Substitutions in an antibody Fv directed at ribonuclease VapC

A loop glutamine, flanked by a tyrosine and a leucine, marks the site addressed here on ribonuclease VapC from Chloroflexota. The site also takes in the N-terminus, a second loop and a helical face. All structures and effects below are model-based predictions, untested by experiment.

Target: MNEVILDTDILSEVLKGKDKAVYEQATAYQTAVGHLTTTTITLMEIVFGLQRRQQQEALTAVLRFVKQGKLIALPFDNRCAILAGELYAKLEGTGQRIGQANTMIAATAVVYQLPLITGNQRHYQRIAGQGYNLTMSNWRES

Starting Fv: VH: EVQLQESGPGLVKPSQSLSLTCTVTGYSIASGAVWNWLRQLPGNKLEWMGYIASDGDTNYNPSLKRRISITRDTSKNQFFLQLNSVTTEDTATYYCARGAQRGRYTLDYWGQGTSVTVSS VL: DIQMTQTTSSLSASLGDRVTISCRASQDVSFLVNWYQQKPDGTVKLLIYYAEELQSGVPSRFSGSGSGTDYSLTISNLDQDDIATYFCQQTLFSPTTFGGGTKLEIK

Predicted structure:
Amino acid sequence: MNEVILDTDILSEVLKGKDKAVYEQATAYQTAVGHLTTTTITLMEIVFGLQRRQQQEALTAVLRFVKQGKLIALPFDNRCAILAGELYAKLEGTGQRIGQANTMIAATAVVYQLPLITGNQRHYQRIAGQGYNLTMSNWRES
Amino acid sequence: EVQLQESGPGLVKPSQSLSLTCTVTGYSIASGAVWNWLRQLPGNKLEWMGYIASDGDTNYNPSLKRRISITRDTSKNQFFLQLNSVTTEDTATYYCARGAQRGRYTLDYWGQGTSVTVSS
Amino acid sequence: DIQMTQTTSSLSASLGDRVTISCRASQDVSFLVNWYQQKPDGTVKLLIYYAEELQSGVPSRFSGSGSGTDYSLTISNLDQDDIATYFCQQTLFSPTTFGGGTKLEIK
């Protein structure tokens, strides 16, 4: 099973365990790959959501997964930042903005050449539809 | 060390199917890399044809999408190209290549290439 | 599709020379450019990825540079083993596409 990047909505569902299809896909993936992969942007969004809701046990568990290498957050480095800026300008110029966080996540997926697992396919299709090498799927749909 | 080797018929008649095998040694094709087919047309024209990922997911060049199929047999550590309805314009040297896990289109190991002529 | 143009289709140089091979993309490819060496026997080797990163096992006399639409491969201190055709590739846009190649000969 190939490495994929989990978008915020999918990783949030994995952590909650409420969507059976997502949970089964994540379990099969972890068994085959040995870890989950996301972006530092998604990690920030997860930490923000848990902190604002004062869910300290869940936050501690997420931070432990990161420390143990069970959840890997790909860095938003210079390559990602340069591409994200170019994408954001292009999407603005065509009236197809998807938000800065989503643009940064998409740029990370393109730079690392990994598929993005997301429920927000409409937003990211605006990038893929312009010919960028961005592959998407959604674990909520088998 | 990872090695890839192409095999198959060197001559195919127009309108038939071209079938090639890539045999991989030193790395399991079920382990997280992606497995690409490329061809070099006359005039040094390298063309990416498509890949099959270790989970069986495929991605094809839109120019070939109606005619191409990439499959695999993990028990033999092989993956396959089928190109249907060939014409003389499909005459090329065909390569298989590995894309790394975080570099699907960055081709770090290539086969030696196999020449295929489409002629009546 | 994104066109990758190598305007020099062949060049001749002497042993010990420095040569630069150019590649131009039809639009900005944001450093997502690889370089490959194809030997006369047909064998192909990755040299450079992400415009300037040296692949493991490749001699440091190979280097890559560029930005936007314009990218280059530089080979220093030319060696007989460098007789080959060199290809650039972009990976930002689908499908990934290659340049037409630059054949290097040693005189």

Heavy- and light-chain residues carry the prefixes H: and L:, and target residues carry none. Numbering is sequential along each chain. Each mutant is compared with the parent sequence, the best design up to that point.

1. The pair H:S54R and L:F93L is predicted to weaken the interaction greatly, and is discarded. In the parent, H:S54 in CDR-H2 hydrogen-bonds to M1 and N2, while L:F93 in CDR-L3 rests against G131 and Y132. The mutant cannot be placed reliably. Arginine may crowd the N-terminus, but this pair does not separate the two effects.

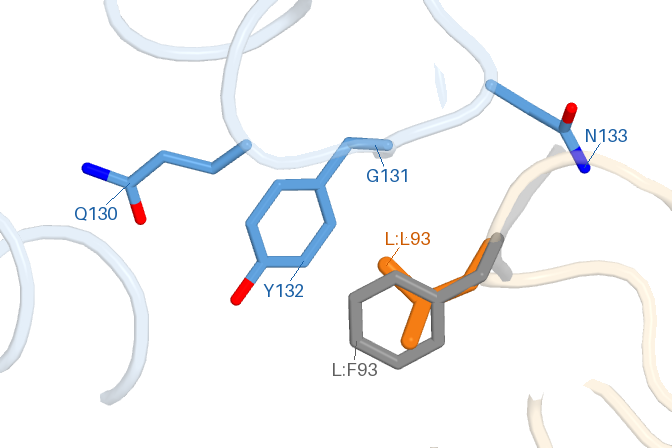
L:F93L beside target G131, Y132 and N133, with the old side chain gray, the new one orange and target residues blue. Throughout, dashed lines are the polar contacts of just the one model drawn; some don't hold up in repeat predictions, and the text doesn't count them.

2. The predicted effect of H:G103Y on binding is about neutral, so the parent stays. This CDR-H3 glycine only grazes Y112 and Q113. Tyrosine packs against both and hydrogen-bonds to R79, and its backbone pairs with that of Y112. A bond from L:F93 to N133 disappears, perhaps offsetting the gain.

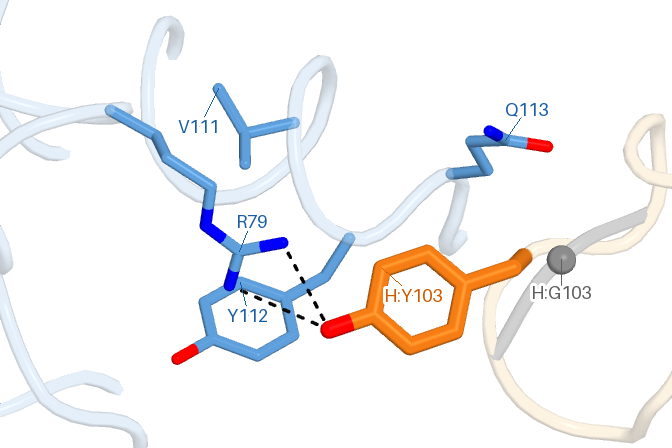
H:G103Y with target R79, Y112 and Q113.

3. Against the parent sequence, H:R102L, H:G103L, L:T91A and L:S94N are predicted to make a much poorer binder, and are dropped. No dependable complex emerges. Leucine cannot reproduce the salt bridge from H:R102 to E3, a plausible cost, although the CDR-L3 substitutions also alter residues whose backbones bond to N133 and G131.

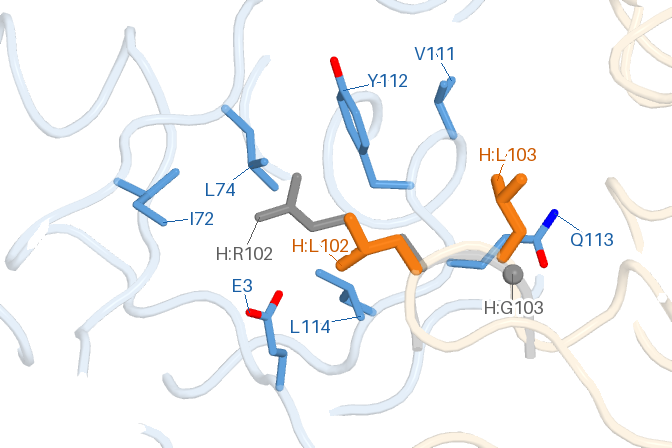
H:R102L and H:G103L near target E3, Y112, Q113 and L114.

4. What H:G32A, H:A53H, H:Y105W and L:S30Y produce in the model is much weaker binding, and none is retained. The CDR-H1 backbone bond from position 32 to N2 is lost, as is that from H:S54. Histidine adds its own bond to N2, tryptophan covers Q113 and N133, and the CDR-L1 tyrosine packs on L83 while still bonding to E86. Disturbed backbone bonding around N2 may outweigh these additions.

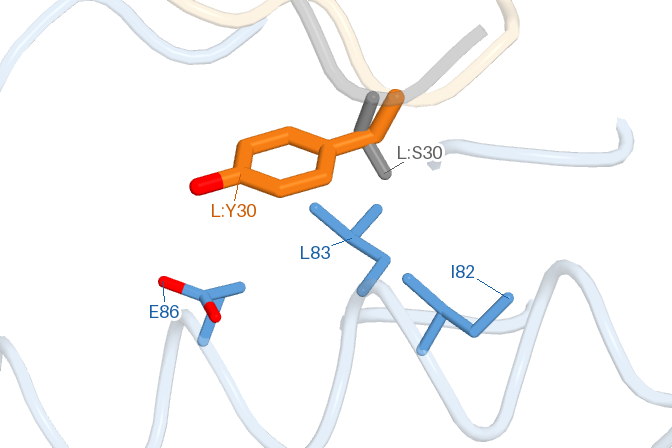
L:S30Y with target I82, L83 and E86.

5. H:A53N, within CDR-H2, has a roughly neutral predicted influence on binding and is not adopted. Asparagine packs against N2, which alanine hardly reaches, and H:D55 gains contacts with M1 and N2. However, H:A33 gives up its backbone bond to N2, suggesting an even exchange.

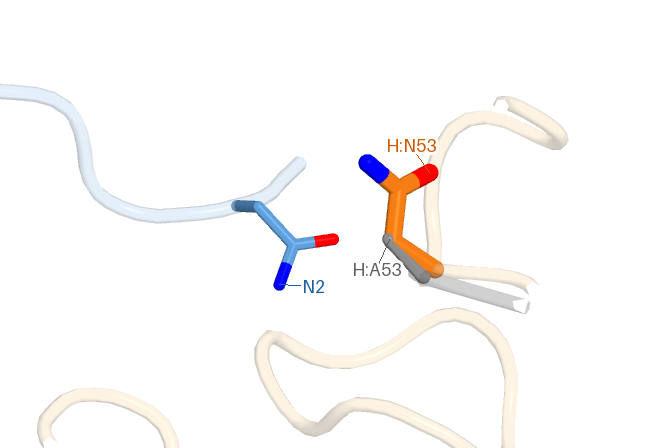
H:A53N beside target N2.

6. The set H:G32L, H:V34A, H:S54D and L:Y50T is predicted to weaken the interaction, leaving the parent in place. Leucine trades the backbone bond to N2 for packing on M1, N2, E3 and V33, and alanine withdraws from N2. Aspartate bonds to the M1 and N2 backbones, while threonine in CDR-L2 still meets R79, with a smaller surface. No single cause is isolated.

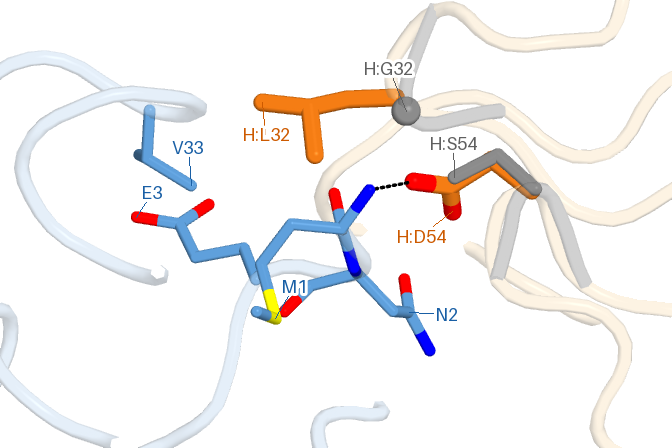
H:S54D and H:G32L among target M1, N2, E3 and V33.

7. The computed effect of H:G32N, H:Q101I, L:L92Q and L:F93Y on binding is strongly negative, and the mutant is set aside. Its position on the target is uncertain. The parent's L:L92 lies against L83 and Y132, a greasy patch that probably suits glutamine less well. Replacing the glycine next to N2 may also contribute.

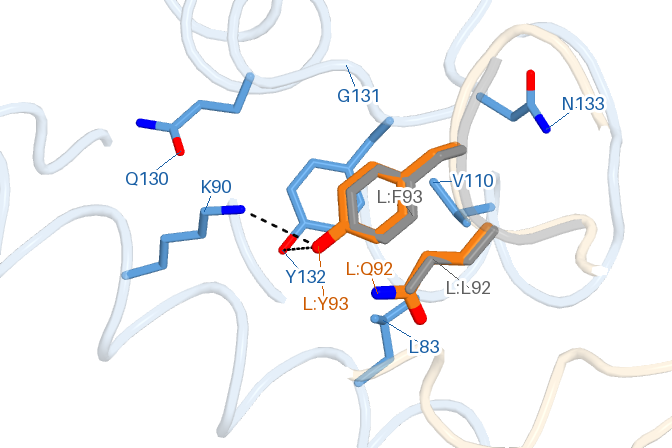
L:L92Q and L:F93Y near target L83, G131, Y132 and N133.

8. Against the parent sequence, H:Y105L is predicted to leave binding essentially unchanged, and is not kept. Leucine loses the ring's packing on N133 but preserves the CDR-H3 backbone bond to Q113. New contacts appear elsewhere, with M1, E3 and V111. An aromatic ring thus seems dispensable here.

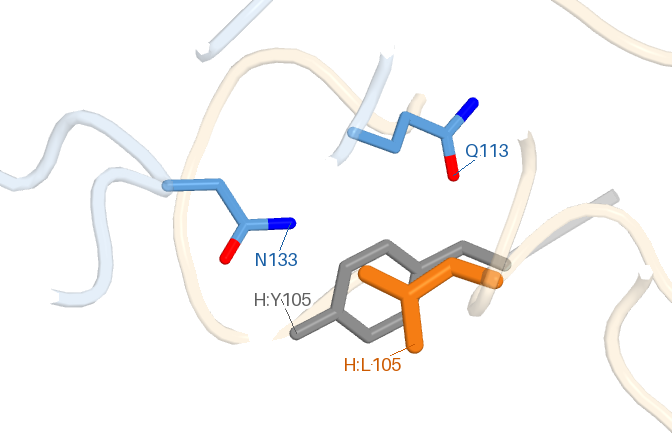
H:Y105L with target Q113 and N133.

9. What H:S54G produces is tighter predicted binding, and this mutant becomes the parent. Glycine surrenders the serine's side-chain bonds to M1 and N2 but keeps the backbone bond to N2, and H:Q101 gains a bond to E3. A close, flexible backbone approach may matter more here than a polar side chain, consistent with the poorer arginine and aspartate mutants.

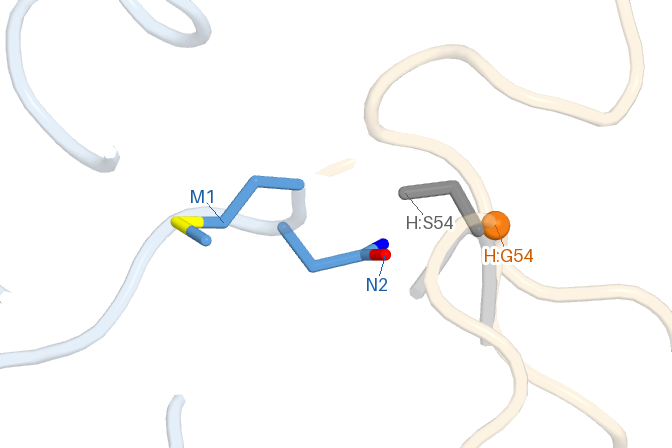
H:S54G beside target M1 and N2.

10. H:S31I, H:A53G, H:R104K and L:T91V, spread over four binding loops, are predicted to disfavor binding and are discarded. Lysine lacks the arginine's packing on P115 and its side-chain bond to the Q113 backbone. Positions 31 and 53 remain peripheral, but H:G32 and H:A33 lose their bonds to N2. Valine packing on Q113 and a new salt bridge from L:E53 to R79 apparently fail to compensate.

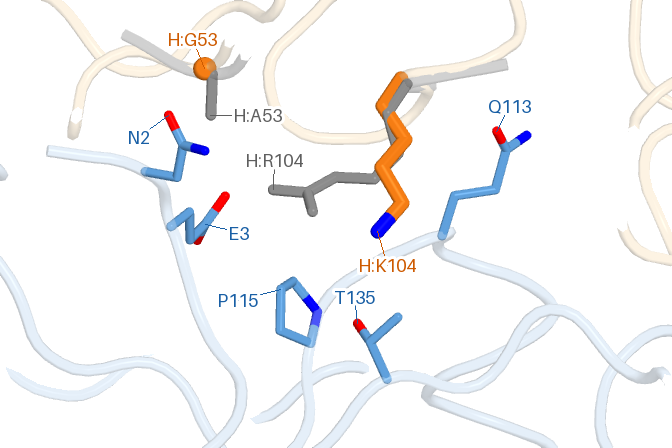
H:R104K and H:A53G with target N2, Q113 and P115.

11. L:F93L, now alone, is predicted to weaken the interaction, so phenylalanine stays. Leucine still packs on G131 and Y132 and even adds a backbone bond to N133. The contacts do not explain the decline, though a flat ring may cover this loop better than a branched side chain.

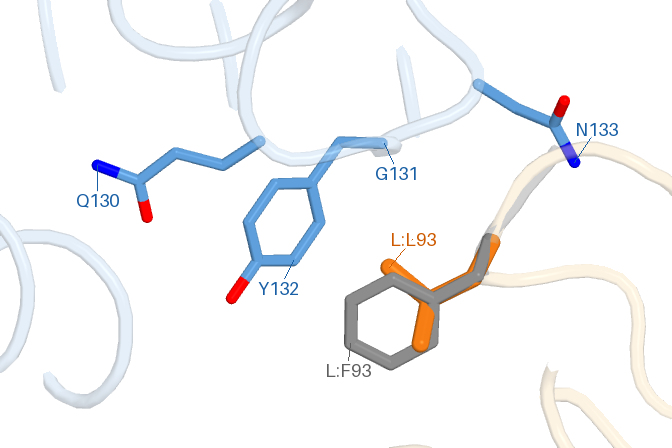
L:F93L against target G131, Y132 and N133.

12. The predicted effect of H:G103Y with H:T106N on binding is positive, and both enter the parent sequence. Tyrosine fills the space beside R79 and Y112, bonding to the former and pairing backbones with the latter. Asparagine maintains the threonine's bond to Q113. Since H:G103Y alone is neutral in mutant 2, the gain may depend on the asparagine or on the inherited H:G54.

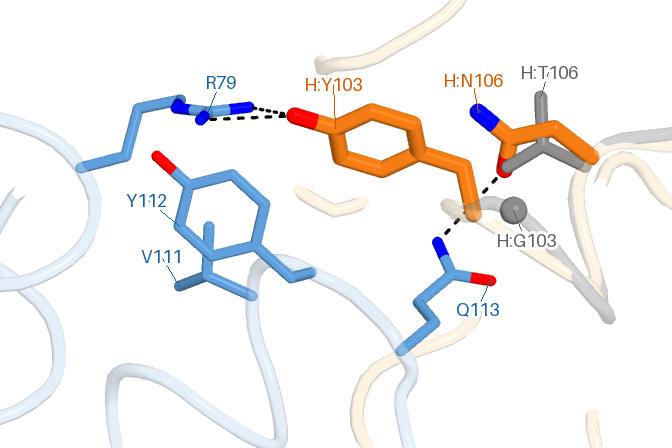
H:G103Y and H:T106N with target R79, Y112 and Q113.

13. Against the parent sequence, H:R102P, H:R104G, L:D28Y and L:L92H are predicted to give a far poorer binder, and are rejected. The complex has no trustworthy arrangement. Both CDR-H3 arginines are removed, and with them the side chains reaching E3, L114 and P115. Histidine also makes the contact with L83 more polar. Any benefit from removing the aspartate near E86 is obscured.

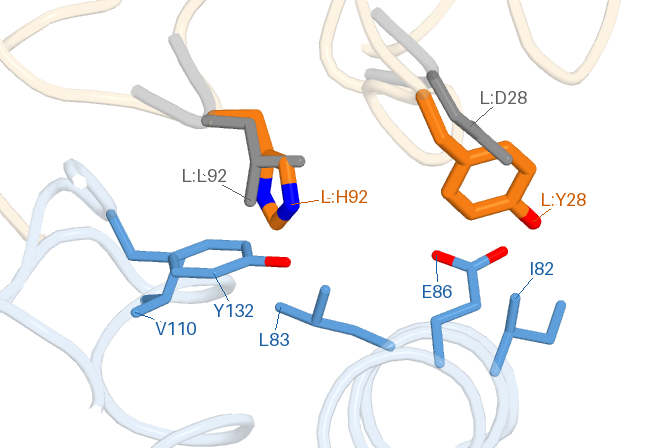
L:L92H and L:D28Y, laid onto the earlier design's pose, near target L83, E86 and Y132.

14. What H:A33G, H:A100P, H:Y105W and L:T91H produce is tighter modelled binding, and all four are carried forward. Histidine adds packing on Q113 while keeping the backbone bond to N133. Tryptophan lies against both, though without the tyrosine's bond to N133. Glycine retains the bond to N2, and proline, which makes no lasting contact, may stiffen CDR-H3. H:A30 and H:Q101 gain bonds to the M1 backbone as H:G32 and H:D55 release N2. Credit cannot be divided, and the same tryptophan occurs in the much poorer mutant 4.

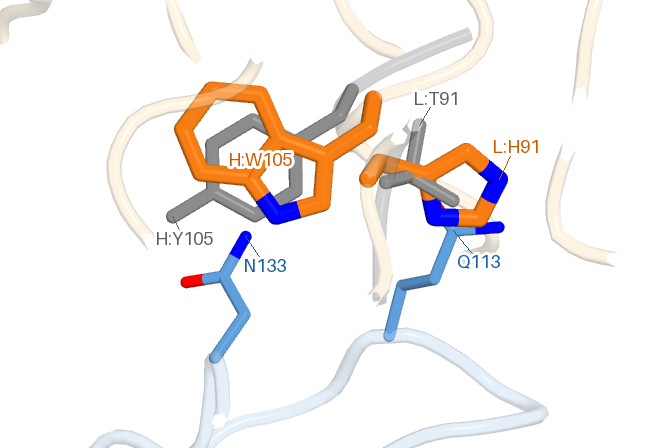
H:Y105W and L:T91H around target Q113 and N133.

15. H:V34A and L:Y50L, in CDR-H1 and CDR-L2, are predicted to disfavor binding and are not retained. Alanine loses a marginal contact with N2, while leucine still packs on R79. A salt bridge forms from L:E52 to R79, but H:Y103 loses its bond to R79, and H:R104 and H:N106 each lose one to Q113. The two original residues may help position CDR-H3.

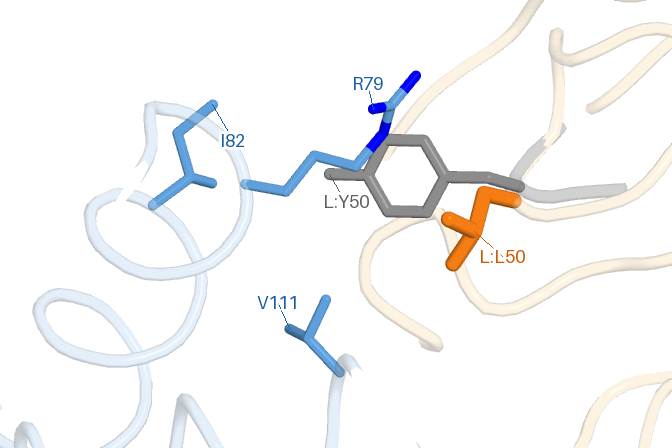
L:Y50L with target R79, I82 and V111.

16. The set H:G33I, H:D55H, L:L92E and L:F93M is predicted to weaken the interaction greatly, and the parent stands. Glutamate places a negative charge against L83 and close to E86, probably an unfavorable setting. Methionine keeps the packing on G131 and Y132, and isoleucine the backbone bond to N2. Histidine gains a bond to M1, but H:A30, H:G54 and H:Q101 lose bonds to the N-terminal residues.

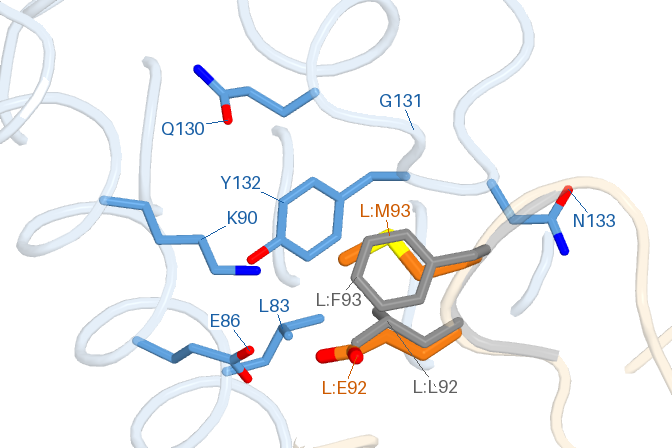
L:L92E and L:F93M near target L83, E86, G131 and Y132.

The best design overall is mutant 14, predicted to bind far better than the starting Fv, with a confidently modelled interface. It carries H:A33G, H:S54G, H:A100P, H:G103Y, H:Y105W, H:T106N and L:T91H.

Final Fv: VH: EVQLQESGPGLVKPSQSLSLTCTVTGYSIASGGVWNWLRQLPGNKLEWMGYIAGDGDTNYNPSLKRRISITRDTSKNQFFLQLNSVTTEDTATYYCARGPQRYRWNLDYWGQGTSVTVSS VL: DIQMTQTTSSLSASLGDRVTISCRASQDVSFLVNWYQQKPDGTVKLLIYYAEELQSGVPSRFSGSGSGTDYSLTISNLDQDDIATYFCQQHLFSPTTFGGGTKLEIK

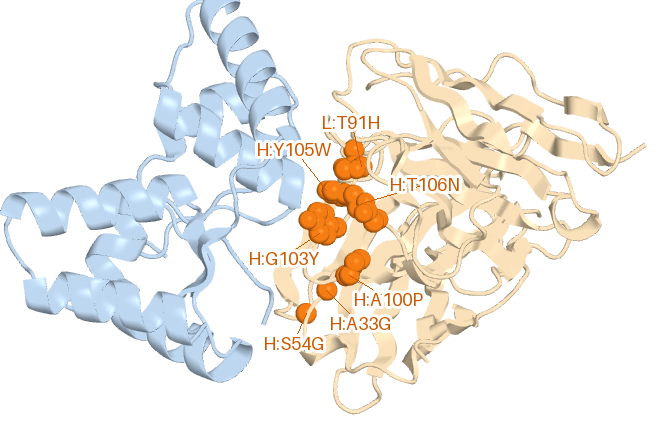
The final complex, with the target pale blue, the binder pale orange and side chains that differ from the start as orange spheres.

The predictions favor a binder that surrounds Q113 with CDR-H3 and holds the N-terminus and the G131–N133 loop largely through backbone bonds. The favored CDR-H3 has arginine at H:102 to pair with E3, arginine at H:104 against Q113 and P115, tyrosine at H:103 between R79 and Y112, and asparagine at H:106 bonding to Q113. Rings at H:105 and L:91 complete the enclosure, although leucine is tolerated at H:105. Near N2, glycine is preferred at H:54 and features at H:32 and H:33. The light chain is best served by leucine at L:92 against L83 and Y132, phenylalanine at L:93 against G131 and Y132, and tyrosine at L:50 beside R79.

The models argue against larger side chains at H:32 and H:54, polar or acidic residues at L:92, and removal of either arginine, although these warnings come from mutants with several substitutions. Added contacts alone do not ensure better predicted binding, particularly when backbone bonds to N2 are lost in return.